# A nanobody against a Streptomyces PqqD family chaperone

A tyrosine on one of the target's strands stands out in this site, since the starting nanobody touches it with both CDR1 and CDR3. The target is a lasso peptide biosynthesis PqqD family chaperone from Streptomyces. All structures and binding outcomes here are computational predictions, and none has been measured.

Target sequence: MTMTLRPGVVTADTEYGMALLDQNSGEYFTLNPTAALIVRTLLDGTSRQQAVTTLTDRYDVTAEQVQEDITRILQELHAARLLAA

Starting nanobody: QVQLVESGGGLVQAGGSLRLSCAASGRTESIDLMGWFRQAPGKEREIVGAIPVRDDTTYYADSVRGRVTISRDYAQNTVYLQMNSLKPEDTAVYYCAAYLPPRGSGYSLRKLDLYWGQGTQVTVSS

Folding the sequences together gives this model.
Amino acid sequence: MTMTLRPGVVTADTEYGMALLDQNSGEYFTLNPTAALIVRTLLDGTSRQQAVTTLTDRYDVTAEQVQEDITRILQELHAARLLAA
Amino acid sequence: QVQLVESGGGLVQAGGSLRLSCAASGRTESIDLMGWFRQAPGKEREIVGAIPVRDDTTYYADSVRGRVTISRDYAQNTVYLQMNSLKPEDTAVYYCAAYLPPRGSGYSLRKLDLYWGQGTQVTVSS
Repeated sequence: MTMTLRPGVVTADTEYGMALLDQNSGEYFTLNPTAALIVRTLLDGTSRQQAVTTLTDRYDVTAEQVQEDITRILQELHAARLLAA
Repeated sequence: QVQLVESGGGLVQAGGSLRLSCAASGRTESIDLMGWFRQAPGKEREIVGAIPVRDDTTYYADSVRGRVTISRDYAQNTVYLQMNSLKPEDTAVYYCAAYLPPRGSGYSLRKLDLYWGQGTQVTVSS
């Protein structure tokens, strides 16, 4: 499964993470550094499993922790209506 | 509280140019981003573009890309919208907007609070 943002949602890297602007609504969001890293990895077209592998290979974190963080941020993005169906 | 006052609107011929200004006052130190929106008669308000206070990445809607420029002064309390090659479909009320961090808990994803000015009319004649 590949994560895709809704059409009209644009992103930018920031010094503290990532910013998202929903051009449809004009709403603006920020992601903290950990969430921004996860979102960047998923937006590169990687699967959830590939993202887990990439992050555990690069950082001192468990696959379990990465899976939990991915679940949480995807839920937050969904609740904010930032994800494509 | 943040107060936003737009100016520079008016009547202009198609193909012409217009520069809008937005002065922010009040608690401006908390502003993370400023932007411009517009609302044409019978349409929903839409973003024109936005400029973050702390970096150079400016966002422009596809409908105006290449024809508008958002800039700010060094005080970062005033933002400008330079509009060129104006078309009749650019006729709208243009609103300045400011985005401030929300109060409350820190989620991984945070939605900024949005504040509006009163708007300034731009009319482009054919």

Numbering runs sequentially along each chain and follows no antibody scheme. The tyrosine is the target's Tyr28. CDR3 pairs with its strand and reaches a neighbouring helix at the target's Glu76. Changes are always in the nanobody, the contacts named for them are target residues, and each mutant is built on and compared with the running best.

## CDR3 along the strand and helix

Y99F + K111R alters two CDR3 residues. Tyr99 hydrogen-bonds to the Gly26 backbone and rests on Tyr28, while Lys111 lies against Phe29 and forms a salt bridge with Glu27. The pair is predicted to impair binding severely. No reliable bound arrangement emerges; the missing hydroxyl or the bulkier cation could be responsible.

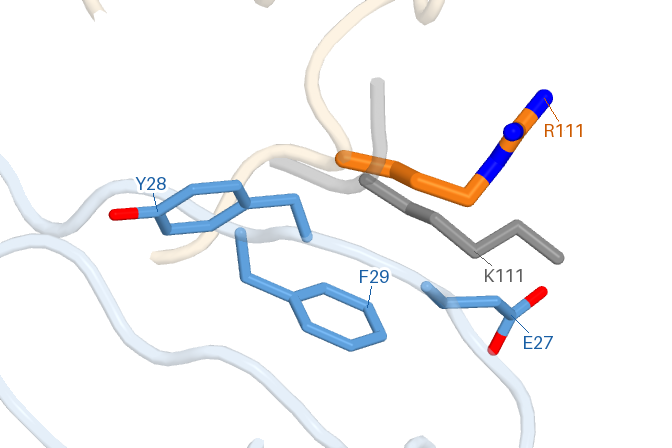
K111R beside the target's Glu27, Tyr28 and Phe29, with the old side chain gray, the new one orange and target residues blue. In every panel, a dashed line is a polar contact in that particular model; the text goes by what most predictions agree on, which may be fewer bonds.

P52I + S108D + R110I changes CDR2's Pro52, which has no consistent contact, and two residues that bond through their backbones: Ser108 to Asn32 and Glu76, and Arg110 to Thr30. The modelled interaction gets stronger, and this becomes the running best. The backbone bonds survive. Asp108 adds a salt bridge to Arg72, a hydrogen bond to Asn32 and packing on Ala35, which may outweigh its nearness to the like-charged Glu76. Ile52 only grazes the target, and the nanobody's Asp32 gains a hydrogen bond to Tyr28. The credit cannot be divided.

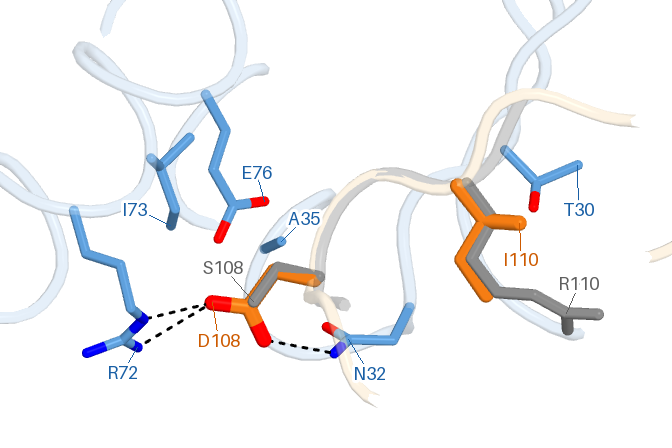
S108D and R110I with the target's Thr30, Asn32, Arg72 and Glu76.

In L33I + Y99I + L109I, Leu33 of CDR1 and Tyr99 both start against Tyr28. Leu109 nestles among Phe29, Leu31, Glu76, Leu77 and Leu82. Expected affinity drops sharply, and the complex cannot be modelled with confidence. Isoleucine branches close to the backbone and may fit any of these places poorly.

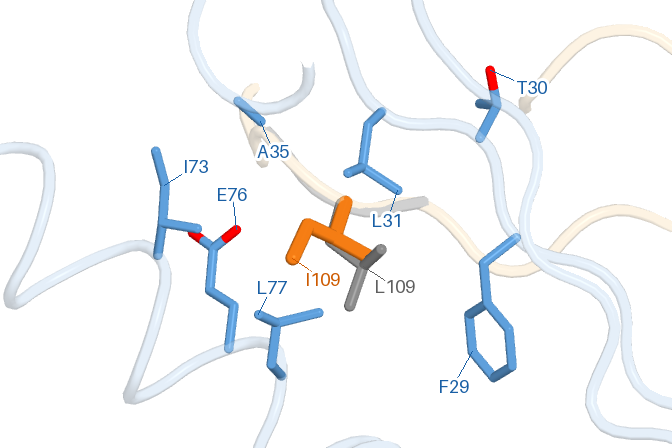
L109I among the target's Phe29, Leu31, Glu76 and Leu77.

Y107H + L109I repeats that pocket change and replaces Tyr107, which brushes Asn32 and Glu76. Again the modelled interaction is much weaker. Ile109 no longer reaches Leu82, and the nanobody's Asp32 loses its bond to Tyr28. Poorer filling of the hydrophobic pocket is plausible, though His107 may contribute.

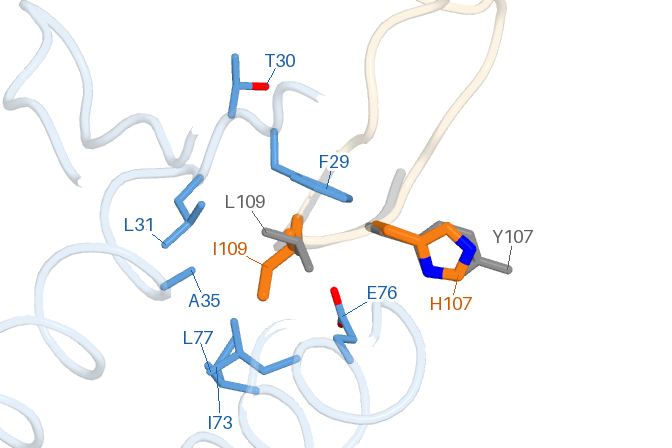
L109I and Y107H near the target's Phe29, Leu31 and Glu76.

L33D + D108S + L114Y replaces Leu33 on Tyr28, the Asp108 that pairs with Arg72, and CDR3's Leu114, which skims Gly26. Binding is predicted to be greatly impaired, with no dependable placement. Putting a carboxylate in a hydrophobic contact while giving up a salt bridge could explain it.

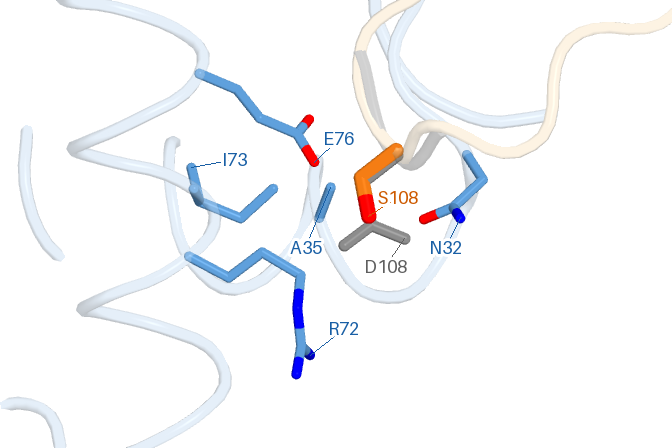
D108S beside the target's Asn32, Arg72 and Glu76.

## CDR1, CDR2 and the loop at Gly26

D32Q + R54T + L114I takes Asp32 from its bond with Tyr28, CDR2's Arg54 from Tyr16, and Leu114 from its light touch on Gly26. This is expected to reduce affinity. Gln32 only brushes Tyr28 and Thr30, Thr54 makes no lasting contact, and Ile114 stays peripheral. The lost hold on the target's two tyrosines is the likely cost.

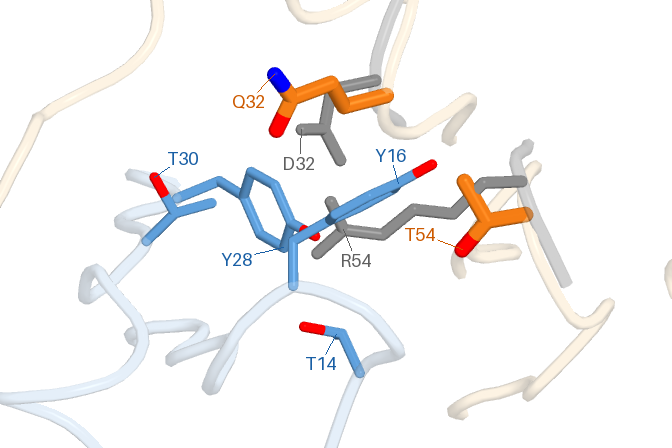
D32Q and R54T near the target's Tyr16, Tyr28 and Thr30.

I52Y + Y107F + D108N changes the lightly touching Ile52 and Tyr107 and neutralizes Asp108, the partner of Arg72. The modelled interaction weakens greatly. Tyr52 packs on Ala12, Ala19 and Tyr28, and Asn108 hydrogen-bonds to Asn32 and Glu76, but the salt bridge is gone. That loss or crowding by Tyr52 may matter, and more contact evidently need not help.

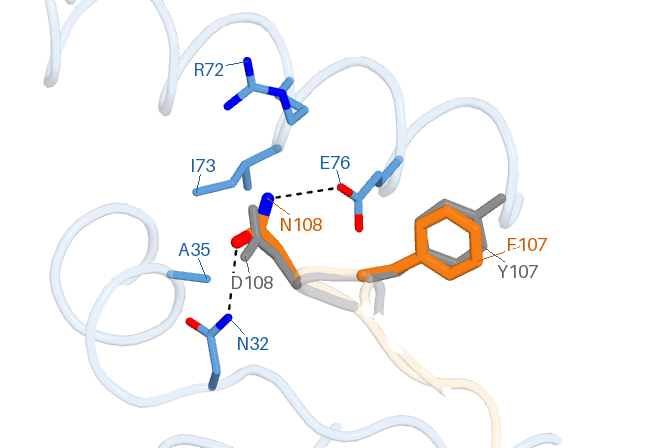
D108N and Y107F with the target's Asn32, Arg72 and Glu76.

E29S + L114R involves CDR1's Glu29, which has no regular partner, and Leu114 at the edge of Gly26. The mutant is predicted to improve binding and becomes the running best. Ser29 stays clear, while Arg114 packs on Gly26 and hydrogen-bonds to the backbones of Ser25 and Gly26. A long hydrogen-bond donor suits a loop's exposed carbonyls, so arginine is the likelier contributor.

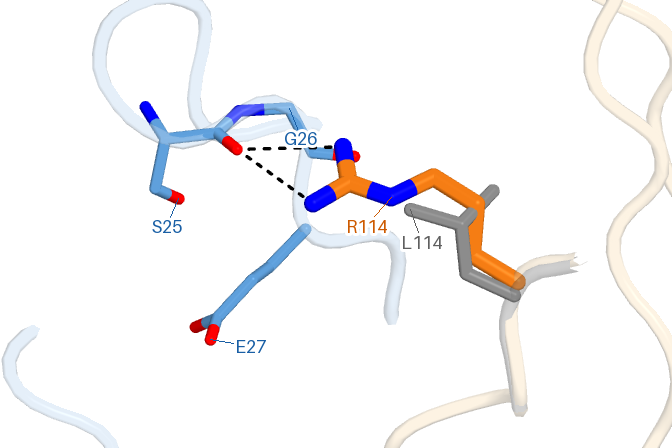
L114R beside the target's Ser25, Gly26 and Glu27.

L33F + I52M + D108Y changes Leu33 on Tyr28, Ile52 with its glancing contacts around Ala12 and Ala19, and Asp108 beside Arg72. A large reduction in affinity is expected. No convincing complex forms, so contacts cannot identify the cause.

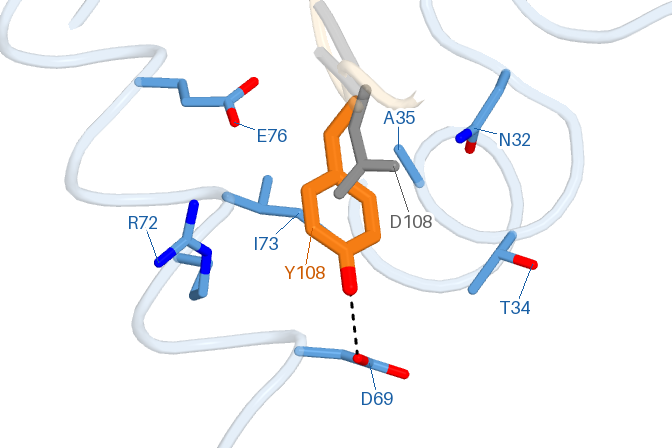
D108Y near the target's Asn32, Asp69, Arg72 and Glu76.

L33M + D55G offers another replacement for Leu33 on Tyr28 and strips the side chain from CDR2's Asp55, which grazes Thr14. The modelled interaction strengthens, giving a new running best. Met33 still lies on Tyr28, and Gly55 has no stable contact. Flexible methionine may settle better, or glycine may relax the loop, but the contacts show no clear reason.

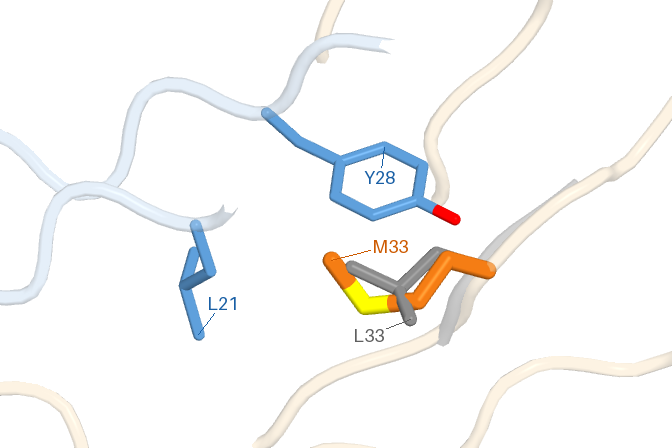
L33M with the target's Leu21 and Tyr28.

## The paired strand and its pocket

D32H + Y107G + L112G replaces Asp32 at Tyr28, Tyr107, now resting on Glu76, and CDR3's Leu112, which bonds to the Tyr28 backbone and covers Tyr28, Phe29 and Thr30. These changes are predicted to impair binding heavily. His32 keeps the hydrogen bond and Gly112 the backbone pairing, but both glycines lose their packing, and CDR2 lets go of Tyr16 and Leu21. Backbone pairing probably needs side-chain support.

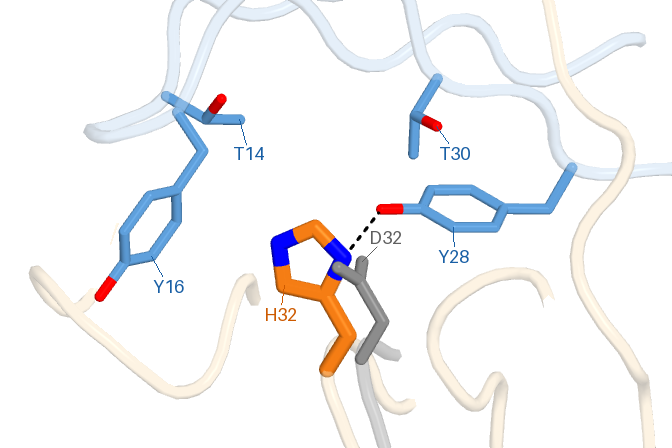
D32H near the target's Tyr16, Tyr28 and Thr30.

G106N + L109F changes Gly106, which has no steady partner, and Leu109 in the pocket between Phe29 and Leu77. Expected affinity is essentially unchanged, so the running best stays. Asn106 remains unengaged. Phe109 retains Leu82 and adds Ala80, while the nanobody's Asp108 loses some hydrogen bonds. The pocket seems to accept a larger hydrophobe that still reaches Leu82.

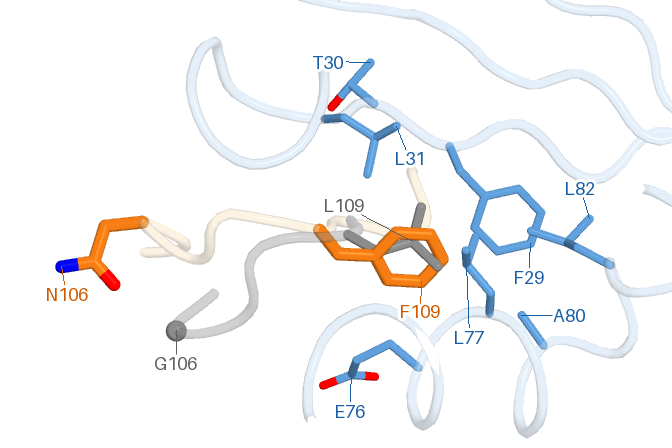
L109F and G106N near the target's Phe29, Leu77, Ala80 and Leu82.

Y99F + I110S + R114S alters Tyr99 and Arg114, both bonded to the Gly26 backbone, and Ile110, paired with Thr30. The modelled interaction becomes far weaker. Ser110 preserves the pairing and Phe99 still meets Tyr28, but neither Phe99 nor Ser114 bonds to the loop. Releasing that loop is the probable cause.

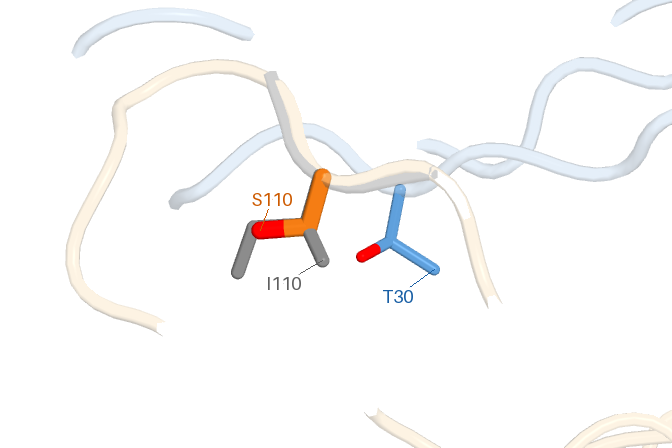
I110S opposite the target's Thr30.

I110K + K111S effectively moves a lysine back one place, replacing Ile110 opposite Thr30 and Lys111 at Glu27 and Phe29. The shift is expected to reduce affinity. Lys110 makes only the backbone bond, and Ser111 keeps Phe29 but loses Glu27. The charge appears useful only where it reaches its partner.

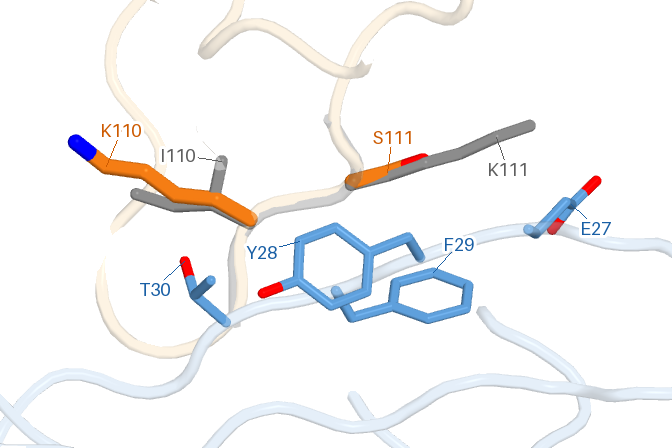
K111S and I110K along the target's Glu27, Phe29 and Thr30.

## The sheet face and the helix edge

Y59F + Y99N + K111R includes CDR2's Tyr59, which lies on Val10 and Leu21 and hydrogen-bonds to Gln23, along with Tyr99 at Gly26 and Lys111 at Glu27. Predicted binding is badly impaired. Phe59 packs toward Thr11 and Ala12 without the Gln23 bond, Asn99 misses Gly26, and Arg111 touches Glu27 without a salt bridge. The nanobody's Arg114 also loses Ser25. Packing apparently cannot replace these polar links.

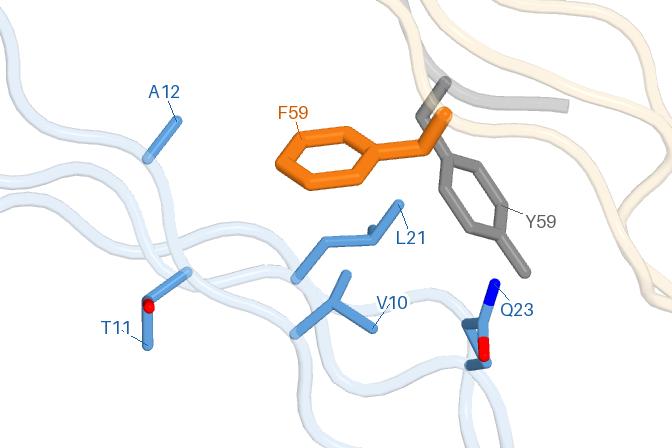
Y59F with the target's Val10, Ala12, Leu21 and Gln23.

I52F + D108Q + K111E enlarges Ile52, which skims the sheet, and replaces Asp108 and Lys111, the partners of Arg72 and Glu27. The modelled interaction gets much weaker. Phe52 packs on Ala12, Ala19 and Tyr28, but both salt bridges vanish, and Glu111 sits near Glu27, where repulsion is likely.

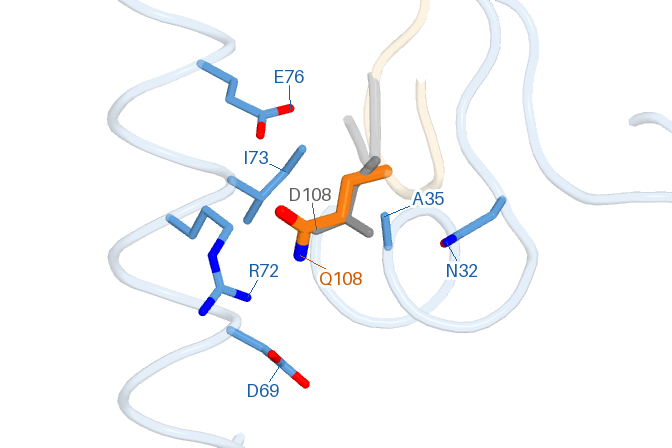
D108Q near the target's Asn32, Ala35, Arg72 and Ile73.

Y107R + D108Y replaces Tyr107 on Glu76 and Asp108 at Asn32 and Arg72. The pair is predicted to leave binding about the same, and is not carried forward. Arg107 makes only faint contact. Tyr108 spreads over Ala35, Arg72, Ile73 and Glu76 and hydrogen-bonds to Asp69, perhaps making up for the salt bridge. This suggests that the earlier D108Y mutant suffered from its other changes.

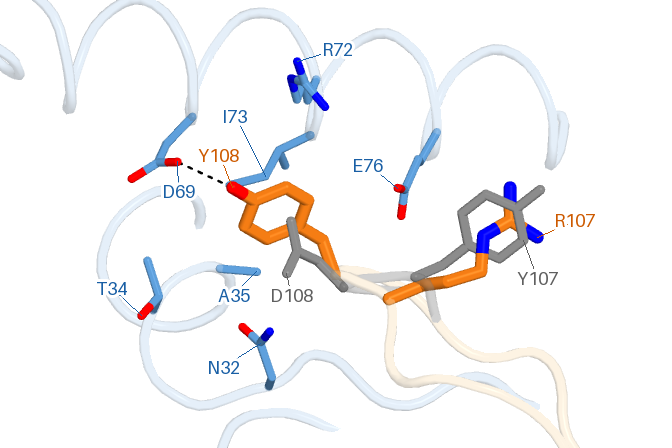
D108Y and Y107R against the target's Asp69, Arg72, Ile73 and Glu76.

D32F + D108S replaces two aspartates, one bonded to Tyr28 and the other to Asn32 and Arg72. Affinity is expected to fall steeply, and the nanobody's position becomes uncertain. The starting design docks with Ser108, so Phe32, bulky and unable to hydrogen-bond, is suspect, though it is never tested alone.

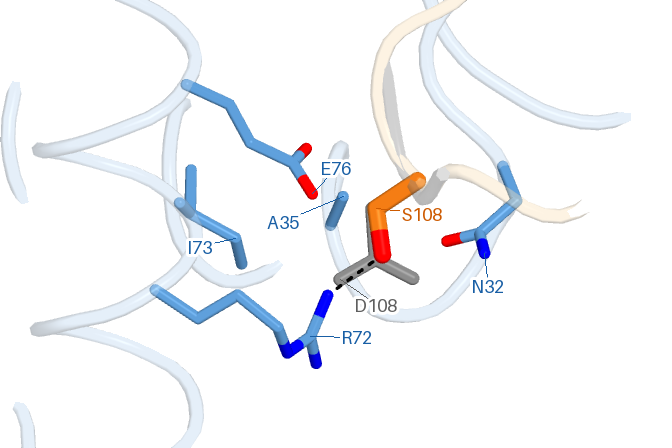
D108S with the target's Asn32, Ala35, Arg72 and Glu76.

## What the target asks of a binder

The best design carries E29S + L33M + P52I + D55G + S108D + R110I + L114R. Its interface is modelled with confidence, and it is predicted to bind far better than the start.

Final nanobody: QVQLVESGGGLVQAGGSLRLSCAASGRTSSIDMMGWFRQAPGKEREIVGAIIVRGDTTYYADSVRGRVTISRDYAQNTVYLQMNSLKPEDTAVYYCAAYLPPRGSGYDLIKLDRYWGQGTQVTVSS

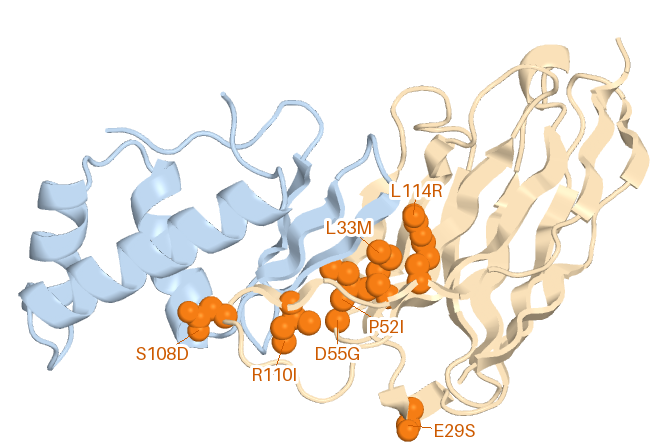
The final complex, with the target pale blue, the nanobody pale orange and side chains that differ from the start as orange spheres.

Because changes always come in groups, preferences at single positions are inferences. The predictions favor a CDR3 whose backbone pairs with the target's Tyr28, Thr30 and Asn32, supported by leucine at nanobody position 112 and leucine or phenylalanine at 109 in the hydrophobic pocket. Flanking that pocket, they favor Lys111 against the target's Glu27 and Asp108 against its Arg72, with tyrosine a possible alternative at 108.

The target's Gly26 loop is best met by hydrogen-bond donors, the nanobody's Tyr99 and Arg114. Its Tyr28 suits a polar partner such as the nanobody's Asp32 and methionine or leucine at 33, while the nanobody's Arg54 and Tyr59 hold the target's Tyr16 and Gln23. The predictions argue against replacing the nanobody's Tyr99, and against isoleucine at its position 109, an acid at 111, glycine at 112 and aromatic bulk at 52.